Antibody Fv variants against a DUF2513 domain-containing protein

The target is a DUF2513 domain-containing protein from Lactobacillaceae: MKLNYEALRQVMIEMQNQPLRPKQSTIVNNVVKKGFSRSDAIYSLKQAIDGGLIDGSVEADFSNTYYFDLHDITPAGHQFIDSILEDTYWNKVKKVLKEEGIPITVPSITRTIAKIFL

The starting Fv, numbered sequentially along each chain, is: VH: EVTLKESGPALVKPTQTLTLTCTFSGFSLTTKNNGVGWIRQPPGKALEWLANIYYDDRKFYNPSLKNRLTISKDTSKNQVVLTMTNMDPVDTATYYCARLFGPLFAVWGQGTMVTVSS VL: DIQMTQSPSSLSASVGDRVTITCLASEDIDIYLAWYQQKPGKAPKLLIYAADNLFSGVPSRFSGSGSGTDYTLTISSLQPEDFATYYCQQLLDTPYTFGGGTKVEIK

Structure prediction before any mutation:
Amino acid sequence: MKLNYEALRQVMIEMQNQPLRPKQSTIVNNVVKKGFSRSDAIYSLKQAIDGGLIDGSVEADFSNTYYFDLHDITPAGHQFIDSILEDTYWNKVKKVLKEEGIPITVPSITRTIAKIFL
Amino acid sequence: EVTLKESGPALVKPTQTLTLTCTFSGFSLTTKNNGVGWIRQPPGKALEWLANIYYDDRKFYNPSLKNRLTISKDTSKNQVVLTMTNMDPVDTATYYCARLFGPLFAVWGQGTMVTVSS
Amino acid sequence: DIQMTQSPSSLSASVGDRVTITCLASEDIDIYLAWYQQKPGKAPKLLIYAADNLFSGVPSRFSGSGSGTDYTLTISSLQPEDFATYYCQQLLDTPYTFGGGTKVEIK
Repeated sequence: MKLNYEALRQVMIEMQNQPLRPKQSTIVNNVVKKGFSRSDAIYSLKQAIDGGLIDGSVEADFSNTYYFDLHDITPAGHQFIDSILEDTYWNKVKKVLKEEGIPITVPSITRTIAKIFL
Repeated sequence: EVTLKESGPALVKPTQTLTLTCTFSGFSLTTKNNGVGWIRQPPGKALEWLANIYYDDRKFYNPSLKNRLTISKDTSKNQVVLTMTNMDPVDTATYYCARLFGPLFAVWGQGTMVTVSS
Repeated sequence: DIQMTQSPSSLSASVGDRVTITCLASEDIDIYLAWYQQKPGKAPKLLIYAADNLFSGVPSRFSGSGSGTDYTLTISSLQPEDFATYYCQQLLDTPYTFGGGTKVEIK
């Protein structure tokens, strides 16, 4: 499944808006209310955990339904949010990803952020 | 042929510590997504989740009981141990261990009845 | 804590009847719901996971449906071996709470 980087941004914003140990349904439902598909919200959440932006775990059942235990945003996750919270900064990141044809993953977005701001 | 069997005392006095052992076969706690959980059922009442332990030693406890519960594993013996302190007559129940696949209680042991009385 | 309310608490039915059991969550649990069957003196058996997926070896007369807060277990044609107590469980958030159970009895 392809990572939707706008959904990823919204997942991280929503994580920041919640107290510690937020329920996955709160995160997912609020992202969906912003106009994203449930599948993009779930996949972005999984990729944020796997990519080290969110402290938590993810398990899958026999049908590949994902079950999350969410704790907090990591230091890397806070740096990510700080770099994408301003639309101007986010637009620079998206432009580089698009113009250079970079595959959209959490590591590639993070590397692109580092390139732009350091 | 996954099997699990609970063992421990049938009778415990109030304030004593209960120790239950789950001995299992047909799967290994070294394999990703595998885990063992504990559930209890007071006579004639609903099921209550107690604790989970996963292959990577992540542990999850029922918040209402977390100060009383300790879960551990010995992967070389295919055993999981649950310890519950300060037993009270309201803790009288059948205690089950079950194989987890993700968060699902997929295969259950036969259960062991624990009575708490003076 | 997410509360799970099952209804009815008991029902009487005949072999061949269509049976429906309802589980209501106190908040949106999406599809993170499992159903179990328990016969007297026996451990529960997993029937359905993620609201509508049939566990391996479970007869096709069992089905699950629902989303959000409202979930249903259906037995399309009740068999003698289906007289049991049925439990739902939410798997969204700890503690992983169970419903109070629905006892299905022979009429």

All structures and changes in binding described here are predictions, not measurements.

The first mutant carries heavy Leu104Asp in CDR-H3, where the leucine rests against target Asp61 and Phe62. It ranks far worse than the starting Fv, which remains the template, the best design so far. No reliable binding pose emerges. The mutation probably removes a hydrophobic partner for Phe62 while placing a negative charge beside Asp61.

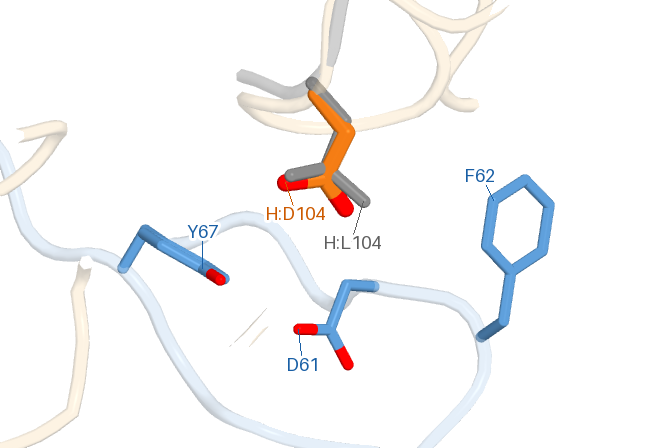
Heavy Leu104Asp is overlaid on the template pose, with the old side chain in gray, the new one in orange, and target Asp61, Phe62 and Tyr67 in blue. Dashes in these pictures mark polar contacts in a single prediction; a bond that most other predictions lack is treated as absent in the text.

The next mutant combines light Glu27Gln and Asp28Gln in CDR-L1 with light Leu91Met in CDR-L3. In the template, Glu27 forms a salt bridge with target Lys23, Asp28 hydrogen-bonds to target Asn29, and Leu91 lies against target Tyr67. The combination ranks lower and cannot be placed with confidence. Losing negative charge near Lys23 may contribute, but the mutations' effects cannot be separated.

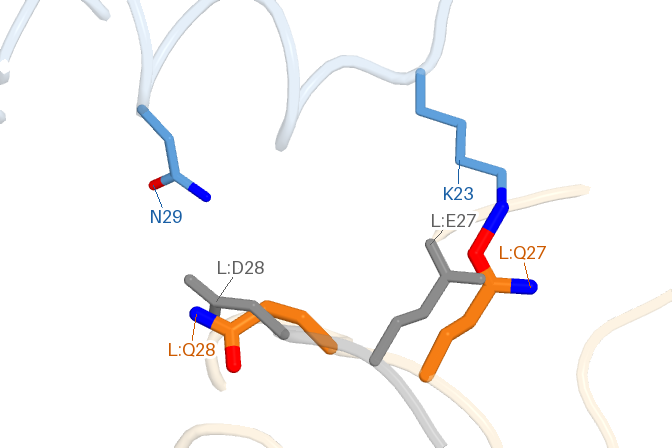
Light Glu27Gln and Asp28Gln are shown with target Lys23 and Asn29.

Heavy Leu104Tyr puts an aromatic ring in place of the leucine that contacts target Asp61 and Phe62. This mutant comes out far behind in the prediction, and its pose is uncertain. Since both aspartate and tyrosine fare poorly, the site seems to need a nonpolar side chain of moderate size.

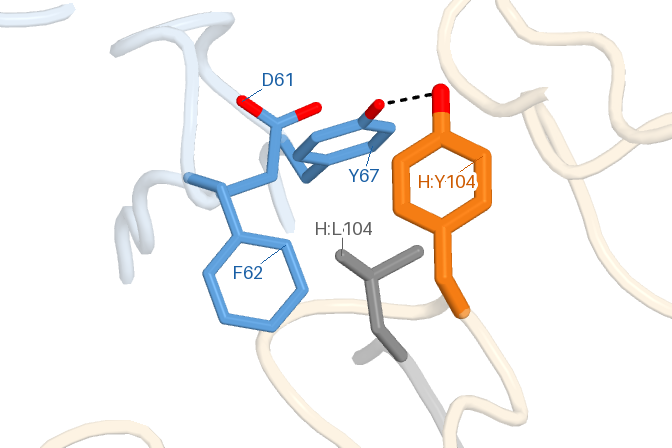
Heavy Leu104Tyr is shown with target Asp61, Phe62 and Tyr67.

Light Asn53Thr alters a CDR-L2 residue that only grazes target Ser63. The mutant scores below the template and yields no dependable pose. So slight an original contact does not explain the loss.

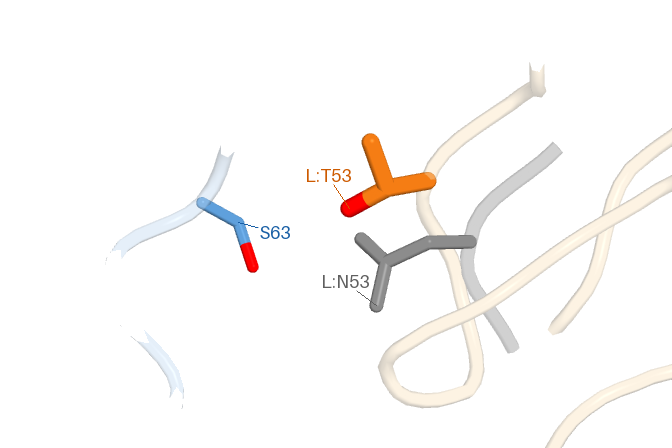
Light Asn53Thr appears beside target Ser63.

In CDR-L3, light Leu92Asp replaces a leucine lying against target Gln24 and Ser25. It ranks far higher and becomes the template. The aspartate forms a salt bridge with target Lys23 and hydrogen-bonds to the side chain and backbone of Ser25, while its own backbone bonds to Gln24. Elsewhere, the backbones of light Asp28 and Leu91 gain hydrogen bonds to target Lys23 and Gln24, respectively, and light Tyr49 gains one to target Ser63, although light Tyr32 loses contact with target Thr65. A carboxylate likely suits this polar, positively charged start of a helix better than a hydrocarbon does.

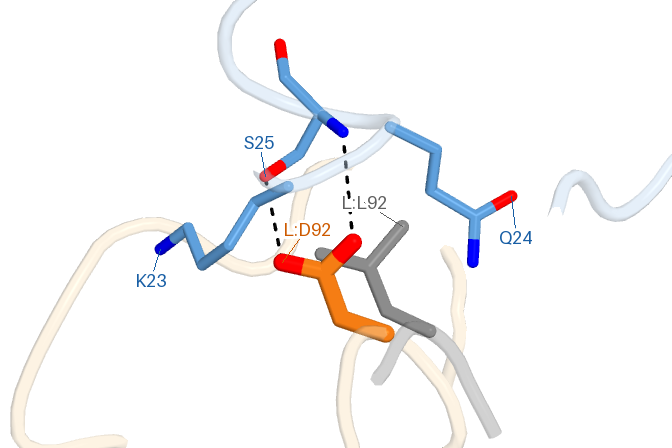
Light Leu92Asp is shown with target Lys23, Gln24 and Ser25.

Heavy Asn33Asp changes a CDR-H1 residue in marginal contact with target Glu59 and Ala60. It ranks about level with the template and is not kept. The new carboxylate sits near the like-charged Glu59, and light Asp93 loses a salt bridge that it makes with target Arg21 in the template. Neither change appears to cost much.

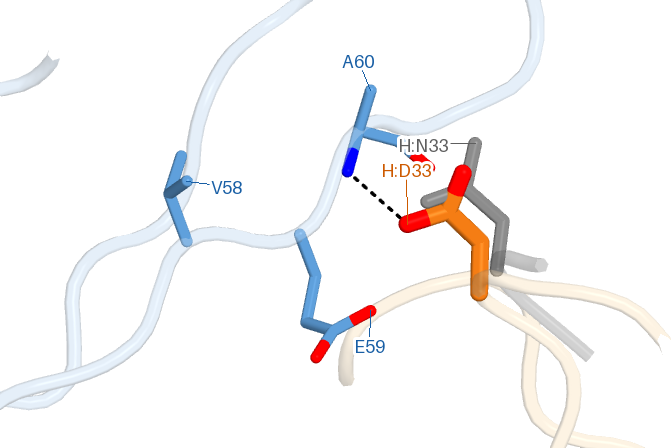
Heavy Asn33Asp is shown with target Val58, Glu59 and Ala60.

Another mutant joins heavy Asn33Val with light Ala50Gln and Asp93Gln. Heavy Asn33 brushes target Glu59 and Ala60, light Ala50 in CDR-L2 sits against target Thr65, and light Asp93 in CDR-L3 pairs with target Arg21 and touches Lys23. The mutant underperforms in silico. Val33 only skims Ala60, Gln50 adds packing and a hydrogen bond with target Tyr67, and Gln93 trades the salt bridge for a bond to the Arg21 backbone. Heavy Gly102 gains a backbone bond to target Ala60, but heavy Leu104 and Ala106 leave target Phe62, and heavy Arg58 loses its bond to target Ser57. These losses may outweigh the gains, though no single mutation can be blamed.

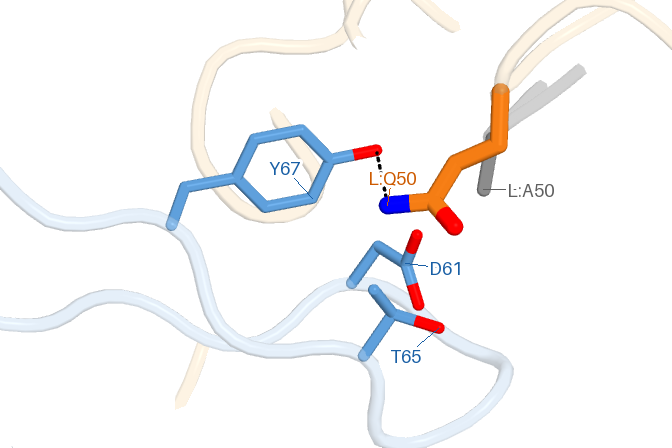
Light Ala50Gln is drawn with target Asp61, Thr65 and Tyr67.

Light Tyr32Met replaces a CDR-L1 tyrosine that lies against target Gln24 and Tyr67 and hydrogen-bonds to target Gln24, Arg38 and the Tyr66 backbone. The result scores far below the template, with no trustworthy pose. Flexible methionine has neither ring nor hydroxyl, so it probably cannot reproduce this mix of packing and polar bonds.

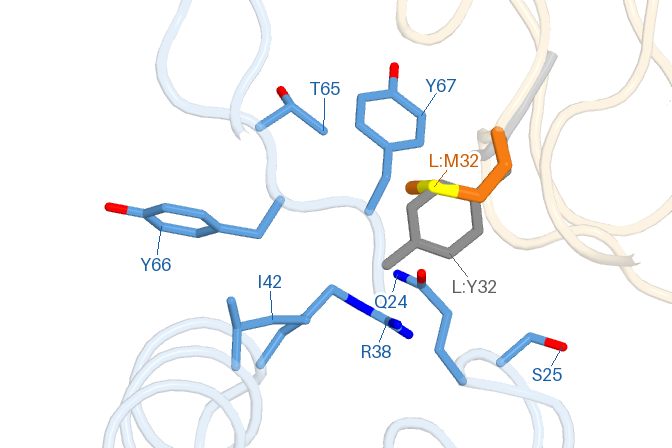
Light Tyr32Met is shown among target residues including Gln24, Arg38, Tyr66 and Tyr67.

Light Glu27Tyr exchanges the glutamate that lies along target Lys23 and pairs with its charge. The prediction is essentially a tie, and the template stays. Tyr27 still touches Lys23 and adds a hydrogen bond to target Thr26, while light Asp92 loses its packing against Lys23 and light Asp93 its salt bridge to target Arg21. The charge at light position 27 thus seems dispensable, at least when other contacts replace it.

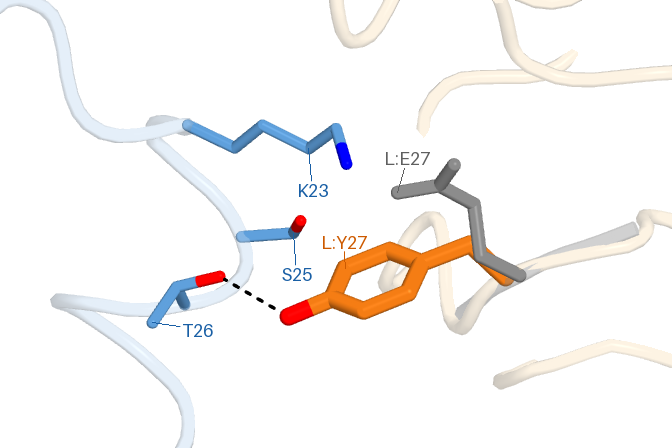
Light Glu27Tyr appears with target Lys23, Ser25 and Thr26.

Heavy Asn33His substitutes an imidazole for the amide that just reaches target Glu59 and Ala60. This mutant scores on a par with the template and is not carried forward. The histidine packs against Glu59 and hydrogen-bonds to it, but light Tyr32 loses its bond to target Arg38 and light Asp93 its bridge to target Arg21. The gains and losses may cancel.

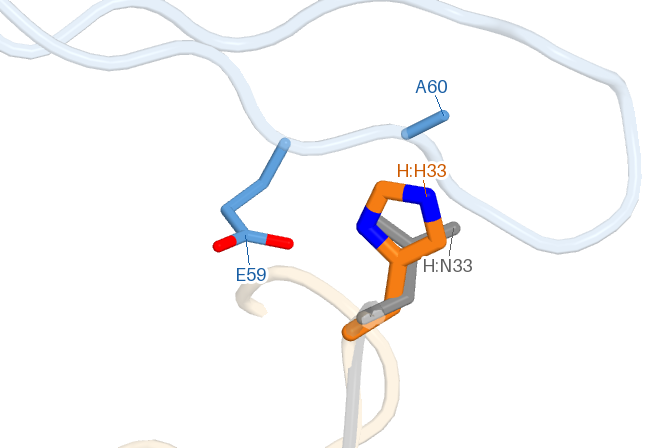
Heavy Asn33His is shown with target Glu59 and Ala60.

Heavy Arg58Thr is next combined with light Ile29Tyr and Tyr32Thr. Heavy Arg58 in CDR-H2 hydrogen-bonds to target Ser57 and forms a salt bridge with Glu59. Light Ile29 scarcely meets target Ser25, whereas light Tyr32 engages target Gln24, Arg38, Tyr66 and Tyr67. The mutant ranks far lower, and its placement is unresolved. Given the light Tyr32Met result, losing the tyrosine could suffice, but the other mutations may also contribute.

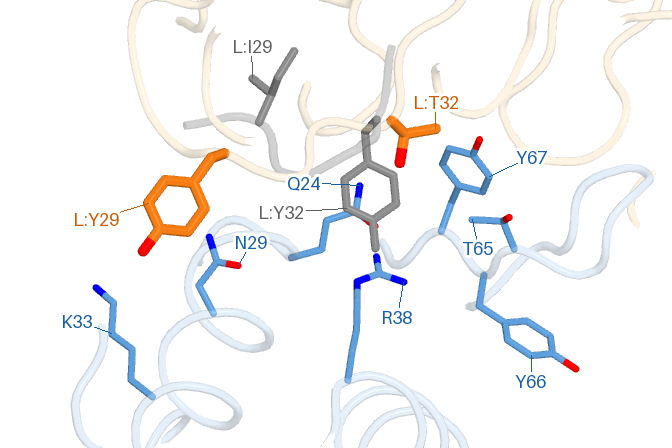
Light Tyr32Thr and Ile29Tyr are overlaid on the template pose near target residues including Gln24, Asn29, Arg38 and Tyr67.

A further mutant carries heavy Tyr54His, heavy Leu104Gln and light Asp92Ser. Heavy Tyr54 in CDR-H2 contacts target Glu59, heavy Leu104 meets target Asp61 and Phe62, and light Asp92 bonds with target Lys23, Gln24 and Ser25. Together they underperform by a wide margin in silico, giving no reliable pose. A polar residue at heavy 104 and the loss of charge at light 92 are both plausible causes, and the effect of Tyr54His is unknown.

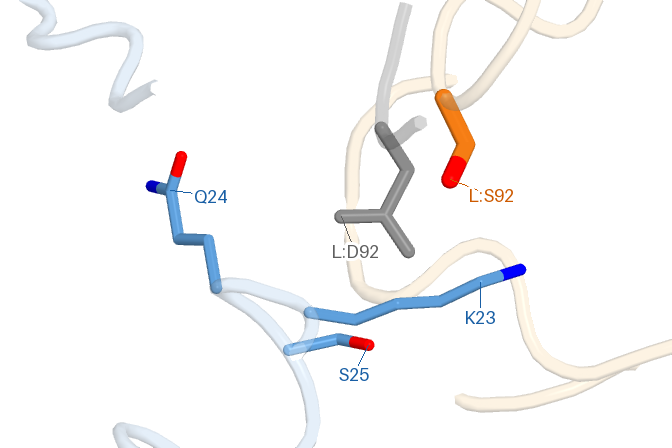
Light Asp92Ser is drawn with target Lys23, Gln24 and Ser25.

Heavy Asn33Asp, Phe60His and Phe101Ile together alter all three heavy-chain CDRs. Asn33 lies at the fringe of target Glu59 and Ala60, Phe60 leans on target Asp69, and Phe101 contacts target Asp61 and Phe62. This mutant comes out ahead in the prediction and becomes the template. Asp33 now packs against Glu59, despite their like charges, and hydrogen-bonds to the Ala60 backbone. His60 adds a hydrogen bond to Asp69, and Ile101 keeps the phenylalanine's partners. Heavy Lys32 gains a bond to the backbone of target Val58, while light Glu27 and Asp92 lose packing against target Lys23 and light Tyr32 loses its bond to target Arg38. Asn33Asp alone is neutral, so the gain likely involves the other mutations or the combination. Histidine is plausibly a better neighbor for a carboxylate than phenylalanine, but no mutant isolates this.

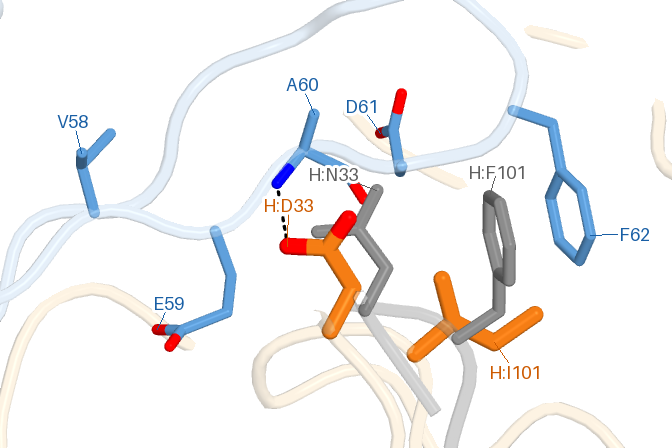
Heavy Phe101Ile and Asn33Asp are shown with target residues Val58 through Phe62.

Light Ala50Tyr enlarges the small side chain that sits against target Thr65. It ranks far worse than the template, and no pose is predicted with confidence. Space here is probably tight, which would also fit the lower rank of the mutant containing light Ala50Gln.

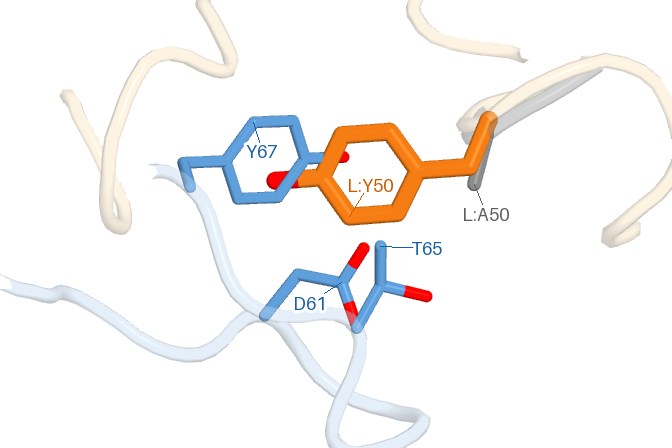
Light Ala50Tyr is overlaid on the template pose with target Asp61, Thr65 and Tyr67.

Heavy Asp33Lys and Ile101Trp are combined with light Tyr32Trp. In the template, heavy Asp33 contacts target Glu59 and Ala60, heavy Ile101 meets target Asp61 and Phe62, and light Tyr32 engages target Gln24, Tyr66 and Tyr67. The mutant scores far below the template. Lys33 bonds to target Asn64 instead, and both tryptophans keep their predecessors' contacts, with Trp32 also reaching target Ser25. Heavy Lys32 loses its bond to target Val58 and light Tyr49 leaves target Phe62, yet heavy Leu104 and light Asp92 gain packing. These contacts do not readily explain so large a drop, although the added bulk may strain the fit.

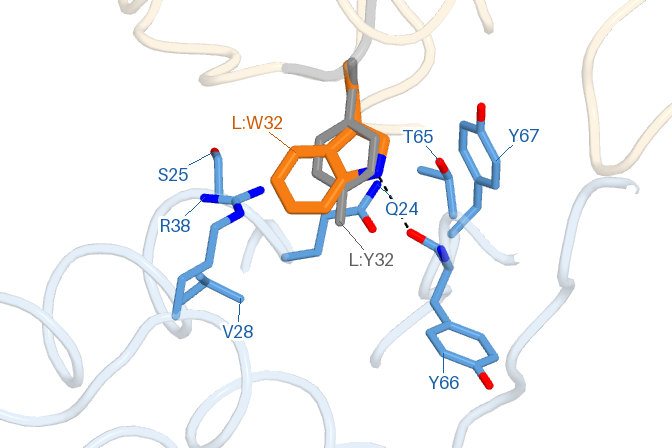
Light Tyr32Trp is shown among target residues including Gln24, Ser25, Tyr66 and Tyr67.

The best design overall carries light Leu92Asp with heavy Asn33Asp, Phe60His and Phe101Ile. It ranks far better than the starting Fv and has a confidently predicted interface. Its sequence is: VH: EVTLKESGPALVKPTQTLTLTCTFSGFSLTTKDNGVGWIRQPPGKALEWLANIYYDDRKHYNPSLKNRLTISKDTSKNQVVLTMTNMDPVDTATYYCARLIGPLFAVWGQGTMVTVSS VL: DIQMTQSPSSLSASVGDRVTITCLASEDIDIYLAWYQQKPGKAPKLLIYAADNLFSGVPSRFSGSGSGTDYTLTISSLQPEDFATYYCQQLDDTPYTFGGGTKVEIK

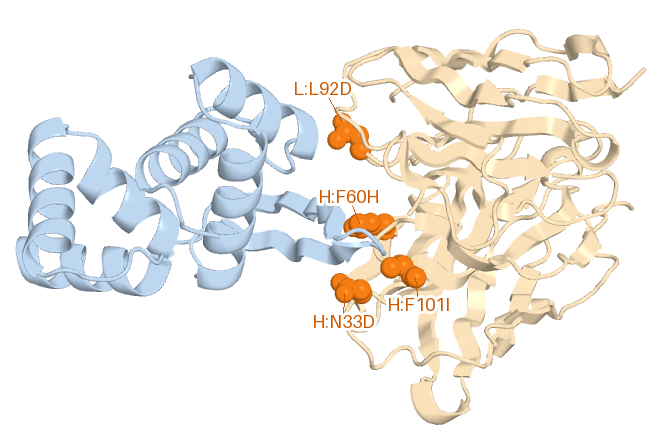
The final complex shows the target in pale blue and the Fv in pale orange, with side chains that differ from the start as orange spheres.

Against this target, the predictions favor an aspartate at light 92 to meet target Lys23, Gln24 and Ser25, a tyrosine at light 32 to span target Gln24, Tyr66 and Tyr67, and a leucine at heavy 104 against target Asp61 and Phe62. Heavy Ile101 and Ala106 and light Tyr49 and Phe55 complete the nonpolar surroundings of Phe62. The best model also pairs heavy Arg58 with target Glu59, heavy His60 with target Asp69, and light Asp30 with target Arg38, although none of these is tested alone. Heavy 33 and light 27 tolerate some variation. The predictions disfavor a charged, polar or bulky residue at heavy 104, replacement of light Tyr32, a large side chain at light 50 and, less strongly, threonine at light 53.